Interviewer: How does a small helical binder cover a surface where oily side chains lie right beside charged ones? It has to bury the former without leaving the latter stripped of water and unpaired.

Designer: That is the problem posed by this site on the bifunctional adenosylcobalamin biosynthesis protein. Every structure and binding outcome here comes from computation, not experiment.

Interviewer: The target sequence is MQNADISHQGSPDRLTVVTGGARSGKSRFAEGLVRAMARPKVYIATAEGRDDEMRARIAAHRADRAAGGWQTIEAPLDLAGALSDVAPGSAVLLDCATLWLTNILLAGRDLSAETGHLLDALKQSPAEVVIVTNEVGWSIVPENALARQFRDEQGRLNQRLAAQAGRVAVVVAGLPLWLKDPETGTGTGTA

The starting binder is MDDDDDDDEDIEALSLEELLAMLRDLSDKLRASDDDDPEVRTELEAMWFALAMAFAARRNSDRGDDDDDDDELVEEIVVLILRMFFDLFY

Structure prediction before any mutation:
Amino acid sequence: MQNADISHQGSPDRLTVVTGGARSGKSRFAEGLVRAMARPKVYIATAEGRDDEMRARIAAHRADRAAGGWQTIEAPLDLAGALSDVAPGSAVLLDCATLWLTNILLAGRDLSAETGHLLDALKQSPAEVVIVTNEVGWSIVPENALARQFRDEQGRLNQRLAAQAGRVAVVVAGLPLWLKDPETGTGTGTA
Amino acid sequence: MDDDDDDDEDIEALSLEELLAMLRDLSDKLRASDDDDPEVRTELEAMWFALAMAFAARRNSDRGDDDDDDDELVEEIVVLILRMFFDLFY
Repeated sequence: MQNADISHQGSPDRLTVVTGGARSGKSRFAEGLVRAMARPKVYIATAEGRDDEMRARIAAHRADRAAGGWQTIEAPLDLAGALSDVAPGSAVLLDCATLWLTNILLAGRDLSAETGHLLDALKQSPAEVVIVTNEVGWSIVPENALARQFRDEQGRLNQRLAAQAGRVAVVVAGLPLWLKDPETGTGTGTA
Repeated sequence: MDDDDDDDEDIEALSLEELLAMLRDLSDKLRASDDDDPEVRTELEAMWFALAMAFAARRNSDRGDDDDDDDELVEEIVVLILRMFFDLFY
């Protein structure tokens, strides 16, 4: 019989990835997943208010979340640090990895290194984490090389997150489809 | 004699001023479009991704070599990209 005191720490199966296109309902679905966990709820926000319009929209979303019982941590760049600041036993909604990818690229940071730091932090985190990402260019092939580059970087990030996650859902037209779910045996071949 | 490469592959060669002008045009199109047309939104998303990558590629190429008065252009570009992200995806 193994020692039972470490079975919950930093398990990759605590990570859920929710993806989908713009306006797919993925954020609402991801929020519902965190609410259903019945734990202290933490929202890690990757948006950064660079002008008055953005600051007003961010403040409104933060107020709505506070009314819903969410603690908000703002982390446009340092997701690993934000994850380490989360209280043990919390459920985390990280919305979204695509905006984080954008922030990293715009700041001139090494995306490969920053993705590695994020994945390590997710692996080490004791929290239940739901991370929202995007399926960019899923239904069409971009006509120019640079749009394809962004699609490829986002796709690469999504693949690394999904490989580490215990559960993966795609949301289409407000409806979730589980691509990886150990409880139903979907996508992993698990018992 | 004729150049076989398309204009799309030359987006990486755009100056910061040209990038900003294209981003302003994209922002105008976004604000003029109907939110409920998914084909238009997909096209605007693709253009946004291309311009964001063009800027990122330029940031990587410009390490230690270009004019420092570009900081104001850089900030304007970053603000536009992030604001449009909010409009497109939130």

What happens with the binder edits A52L+V79T?

Designer: They are predicted to strengthen binding, and this design becomes the running best. In helix 3, A52 has no steady contact, whereas leucine reaches target T102, L105, L106 and F150. In helix 4, threonine keeps valine's contacts with target R50 and D51. Filling a hydrophobic gap is the likelier explanation, though neither edit is tested alone.

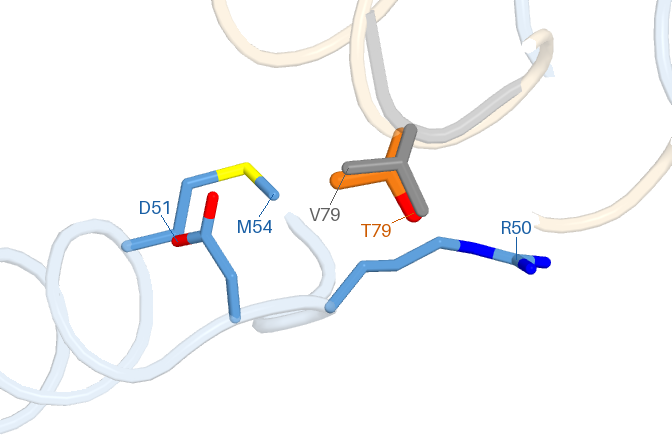
V79T beside target R50, D51 and M54, with the old side chain gray, the new one orange and target residues blue. Here and below, any dashes link polar atoms that lie close in one sampled model; the text follows the consensus of the predictions, so the two can differ.

Interviewer: On that design, what about F49Y+V78L+F86L?

Designer: Predicted binding is about the same, so the running best stays. Tyrosine keeps target V136, A147 and F150 but loses I140. L78 meets target R50 and L106 as valine does, while L86 keeps target M54 and gives up A47 and R57. Together, these fairly conservative swaps seem tolerated.

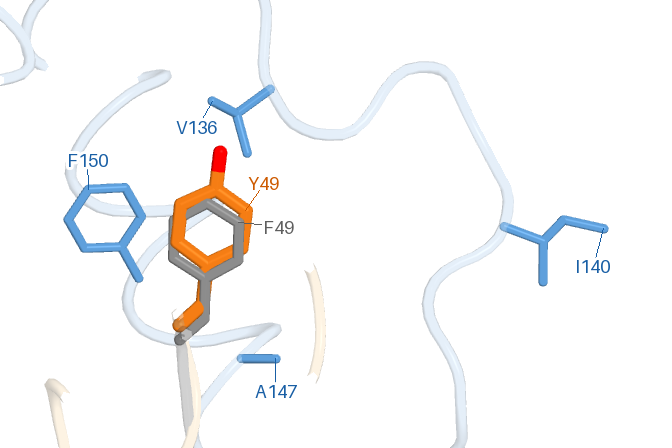
F49Y with target V136, I140, A147 and F150.

Interviewer: And E12Y+E45D+F85P?

Designer: These are predicted to weaken binding greatly. The binder shifts, and position 12 moves from target L146 to R50 and M54. D45 loses a faint contact with target S139, P85 loses target C96, T98 and L99, and binder W48, F49 and L52 each lose a partner. Proline lacks the backbone NH that a helix needs, so it may disturb helix 4, but the other edits could contribute.

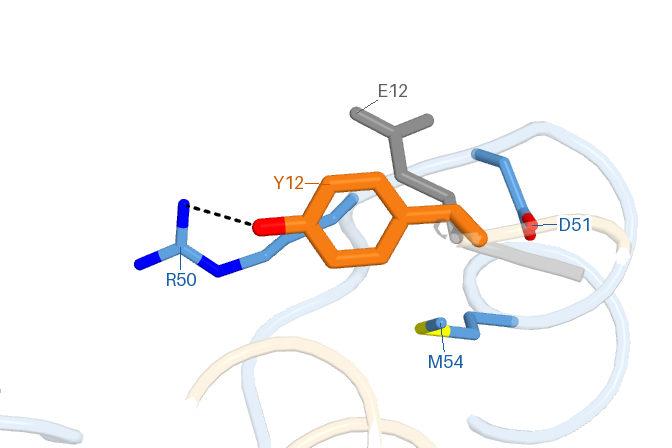
E12Y near target R50, D51 and M54, with the old binder laid onto the new pose.

Interviewer: What does F49Y+F55W do?

Designer: The pair is predicted to weaken binding. Y49 again loses target I140, and tryptophan rests against target L106 just as phenylalanine does. F49Y is tolerated in the earlier combination, which casts suspicion on the bulkier W55, but the contacts show no clear cause.

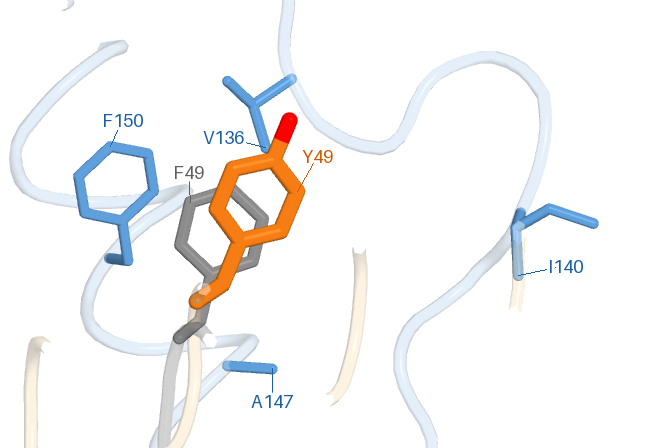
F49Y among target V136, I140, A147 and F150.

Interviewer: How does A54L+F55L+F86E fare?

Designer: Weaker binding is predicted. L54 loses alanine's glancing contact with target L146, and L55 stays on target L106. E86 forms a salt bridge with target R57 but gives up the ring's packing against A47 and M54. An exposed ion pair may be poor compensation for that nonpolar contact, though the edits are not separated.

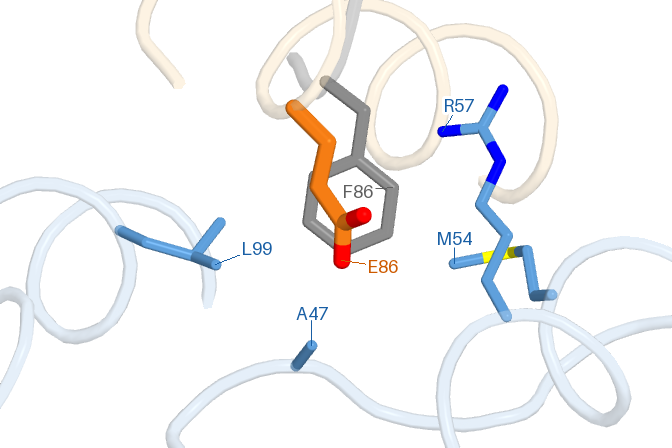
F86E with target A47, M54, R57 and L99.

Interviewer: Take E45Y+L82F+Y90L.

Designer: This design is predicted to weaken binding sharply. Y45 gains target A22 and I140, F82 adds target L99 and N103 to leucine's R50 and L106, and L90 loses light contacts with target D95 and C96. The contacts do not explain so large a drop. The new rings may crowd the site, since touching more residues need not mean fitting better.

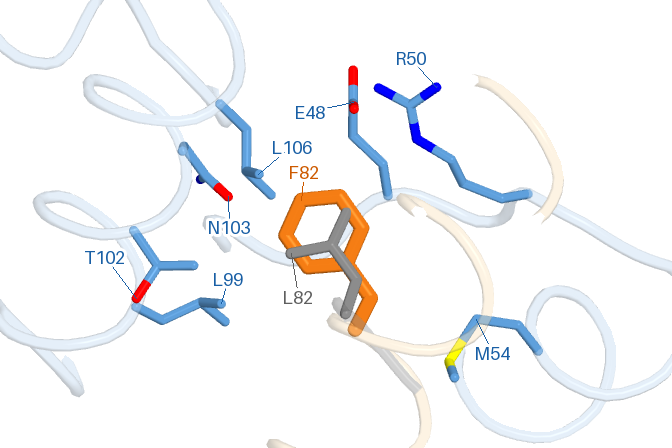
L82F with target E48, R50, M54, L99, T102, N103 and L106.

Interviewer: What about R31K+F85A?

Designer: Predicted binding hardly moves. Lysine loses arginine's salt bridge to target E53. Alanine only grazes target L99, where the ring covers C96, T98 and L99, but binder F89 picks up T98. The neighbouring ring may compensate, and neither original side chain looks essential.

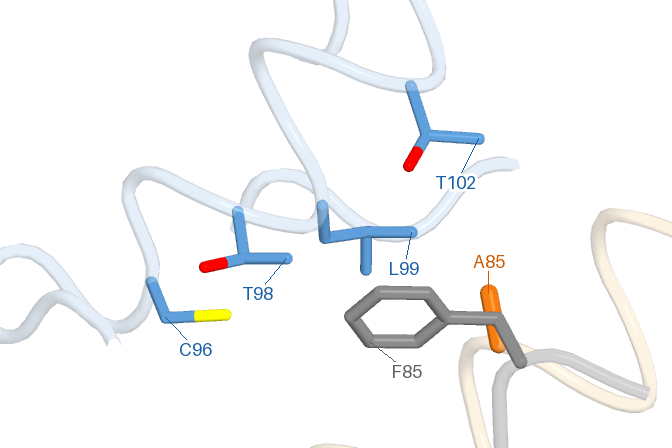
F85A with target C96, T98, L99 and T102.

Interviewer: And A46G alone?

Designer: It leaves predicted binding essentially unchanged. Alanine touches target V141, whereas glycine only brushes N144 and A147, and binder F85 loses target C96. The methyl group apparently contributes little.

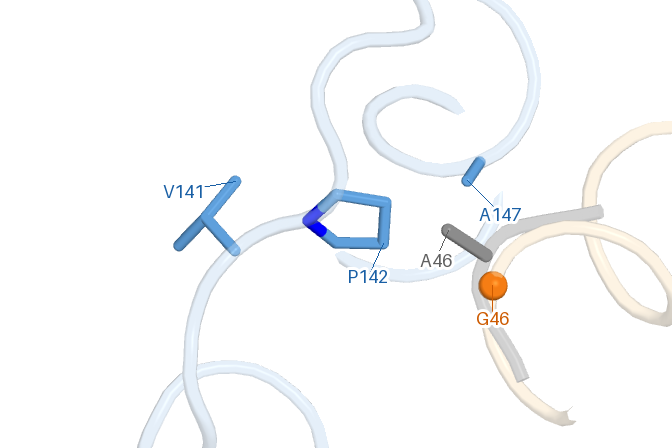
A46G beside target V141, P142 and A147.

Interviewer: What comes of A50H+F85Y?

Designer: No real change in binding is predicted. Histidine loses alanine's faint contacts with target N144, L146 and A147. Tyrosine keeps target C96 and L99 and adds a hydrogen bond to the L99 backbone, but binder R59 loses its bond to the target L106 backbone. Gains and losses may cancel.

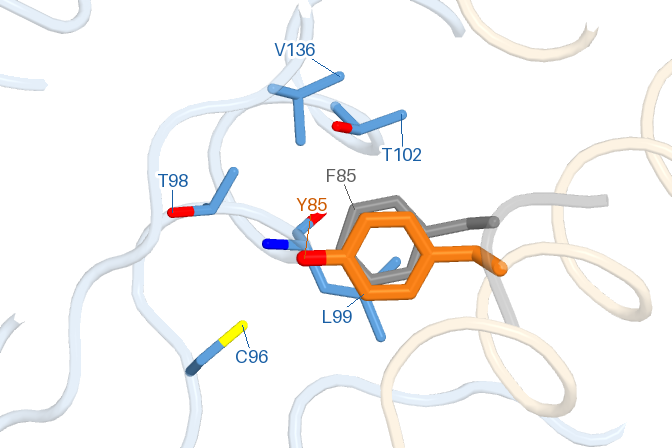
F85Y with target C96, T98, L99, T102 and V136.

Interviewer: How about E45D+Y90H?

Designer: They are predicted to weaken binding severely. The complex has no reliable modelled arrangement, so there are no new contacts to read. Beforehand, E45 only skims target S139, and Y90 skims target D95 and C96, which does not account for the loss. Each position also changes in an earlier design that falls steeply, so either could matter.

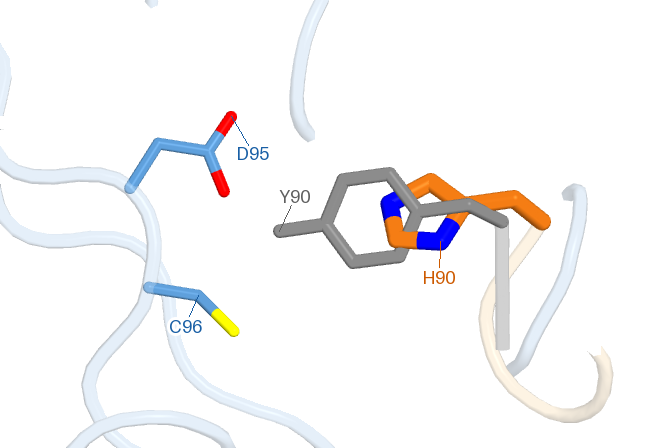
Y90H near target D95 and C96, with the variant laid onto the earlier design's pose.

Interviewer: What does A46N do?

Designer: It is predicted to strengthen binding, and joins A52L+V79T in the running best. Asparagine trades alanine's contact with target V141 for E143 and A147, and hydrogen-bonds to R151. Elsewhere, binder D8, T42 and F49 gain target N144, V141 and R151, respectively. This edit stands alone, so it earns the credit. Since glycine makes no difference, the benefit plausibly comes from an amide that can reach polar neighbours.

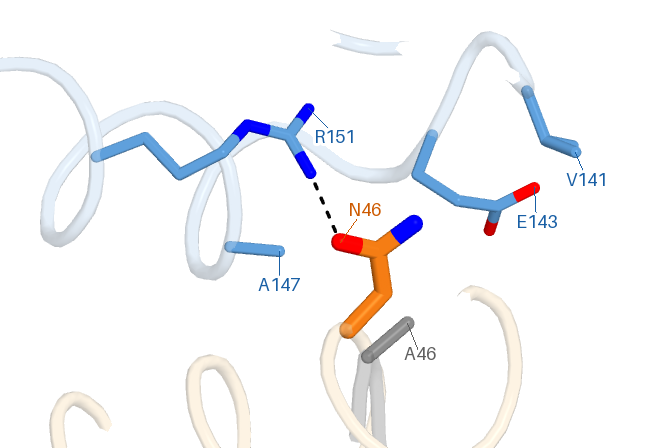
A46N with target V141, E143, A147 and R151.

Interviewer: From there, I81M?

Designer: Binding is predicted to stay level. Methionine leans on target L106 just as isoleucine does, suggesting that either nonpolar shape serves. The edit is not kept.

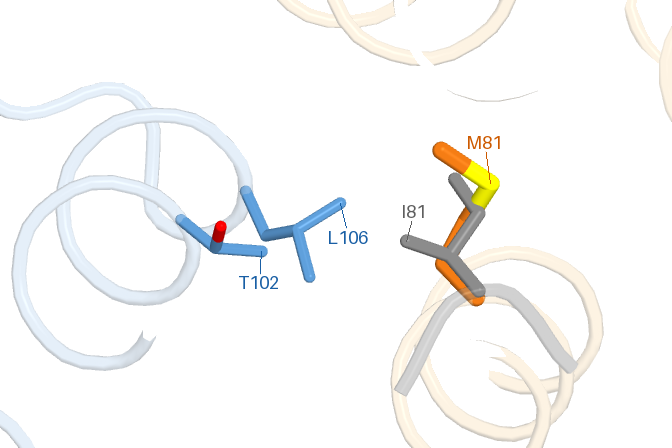
I81M beside target T102 and L106.

Interviewer: And L52N+N60A+L82V?

Designer: A large weakening of binding is predicted. N52 keeps target F150 but loses T102, L105 and L106. V82 also leaves target L106, touching R50 and M54, and A60 loses a marginal contact with target G108. Uncovering the hydrophobic patch from both helices is a likely cause, consistent with the earlier gain that includes A52L.

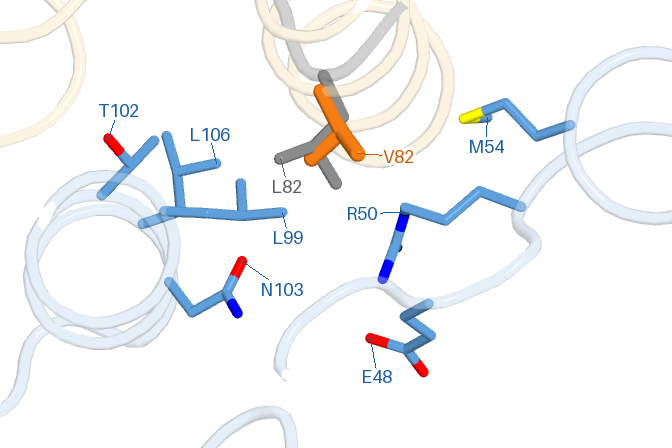
L82V with target E48, R50, M54, L99, T102, N103 and L106.

Interviewer: What happens with A50E+M53D+F85A?

Designer: Predicted binding comes out about even. The binder shifts, and D53 gives up methionine's contacts with target L105 and L146 for a salt bridge to R151 and hydrogen bonds to the backbone of Q149, F150 and R151. E50 only grazes target R151, and A85 again sheds most of the ring's contacts. Polar bonds may offset the lost packing, but the running best stays.

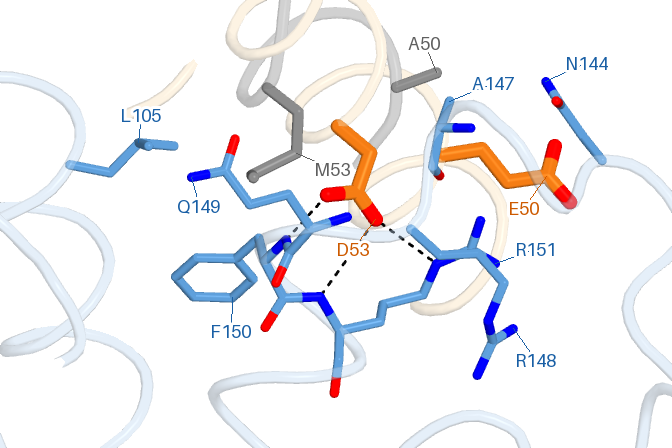
M53D and A50E with target L105, N144, A147, R148, Q149, F150 and R151.

Interviewer: What about A54Y+F86Y?

Designer: That combination is predicted to weaken binding. Y54 makes firmer contact with target L146, but Y86 loses target A47 and M54 and scarcely reaches R57. Binder D8, E12 and T42 also lose contacts. As in the design with F86E, a more polar group at 86 comes with a larger residue at 54, so either may be responsible.

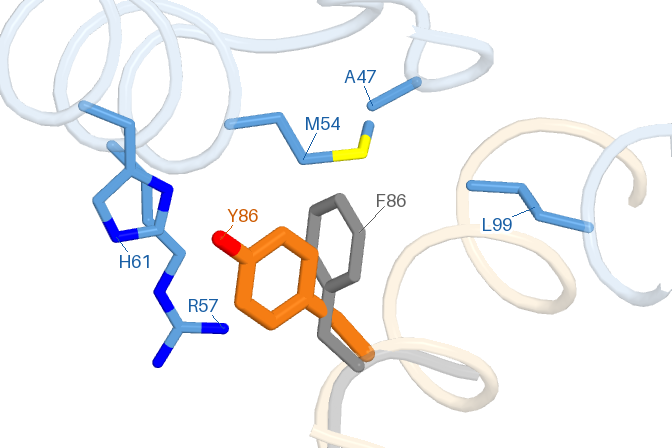
F86Y with target A47, M54, R57, H61 and L99.

Interviewer: And L82Q+R83K+F89Y?

Designer: These are predicted to strengthen binding, and all are carried into the running best. Glutamine keeps leucine's contact with target L106 while hydrogen-bonding to E48, R50 and N103. Lysine keeps arginine's salt bridge to target D51, adds one to E53 and lies against M54. Y89 settles onto target A22, N134 and V136, which phenylalanine only brushes. Binder N46 gains target P142 but loses A147 and its bond to R151. Better pairing with the polar rim probably helps, although no edit is isolated.

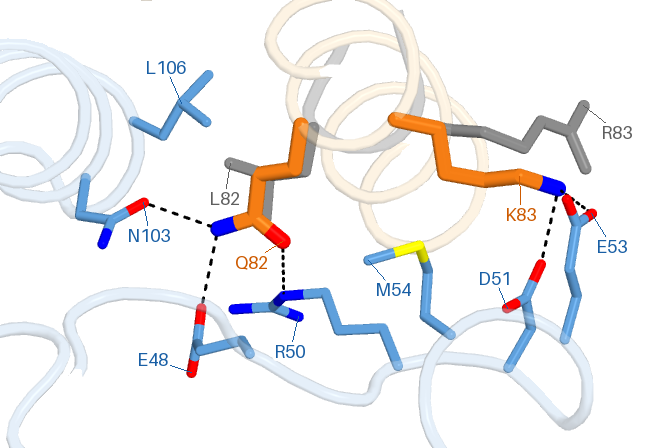
L82Q and R83K with target E48, R50, D51, E53, M54, N103 and L106.

Interviewer: What does D8A+F49E do?

Designer: It has little effect on predicted binding and is not kept. Alanine loses aspartate's contacts with target N144 and A145, including a backbone hydrogen bond. Glutamate loses target V136 but stays against A147, F150 and R151, forming a salt bridge with the arginine. Binder N46 also regains its bond to R151, so polar gains may balance the losses.

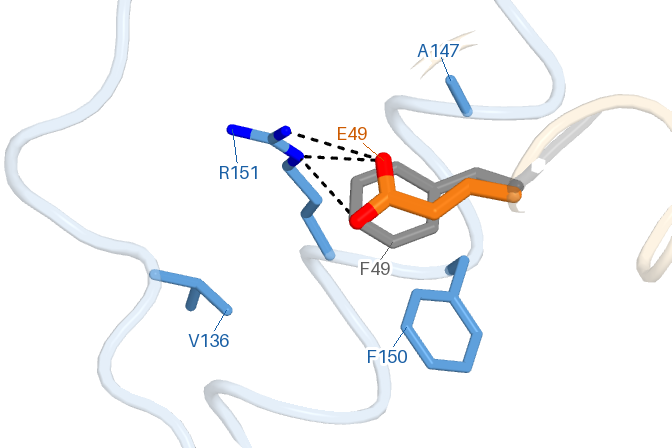
F49E with target V136, A147, F150 and R151.

Interviewer: Which design is best overall?

Designer: The one carrying A46N+A52L+V79T+L82Q+R83K+F89Y. It is predicted to bind far more strongly than the start, with a confidently modelled interface.

Its sequence is MDDDDDDDEDIEALSLEELLAMLRDLSDKLRASDDDDPEVRTELENMWFALLMAFAARRNSDRGDDDDDDDELVEEIVTLIQKMFFDLYY

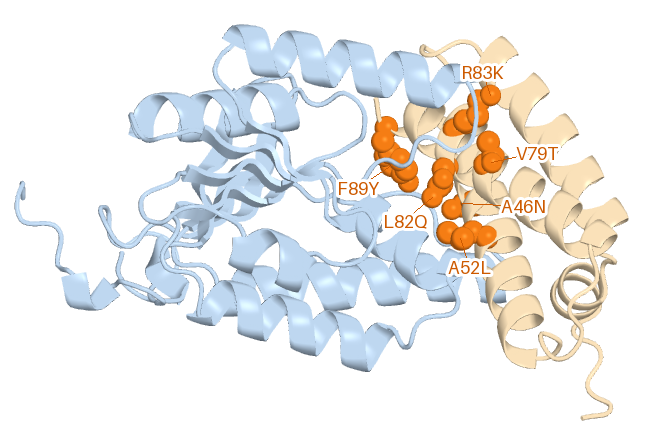
The final complex, with the target pale blue, the binder pale orange and side chains that differ from the start as orange spheres.

Interviewer: So what does this target want from a binder?

Designer: The predictions favor a covered hydrophobic centre with polar partners around it. Target T102, L105, L106 and F150 suit leucine at binder position 52, flanked by W48 and F55, with nonpolar residues at 78 and 81. Binder 86 does best as a hydrophobe, either phenylalanine or leucine, against target M54.

At the rim, they favor asparagine at binder 46 and, as a set, glutamine at 82, lysine at 83 and tyrosine at 89. The glutamine and lysine answer the polar cluster of target E48, R50, D51, E53 and N103. Binder 49 and 53 can accept an acid paired with target R151, and 85 can lose its ring, though none of these designs brings a predicted gain.

They disfavor designs with proline in helix 4, asparagine at binder 52, phenylalanine or valine at 82, larger residues at 54, or replacements for F55, E45 or Y90. Those warnings all come from combined edits, so the blame for any one position remains uncertain.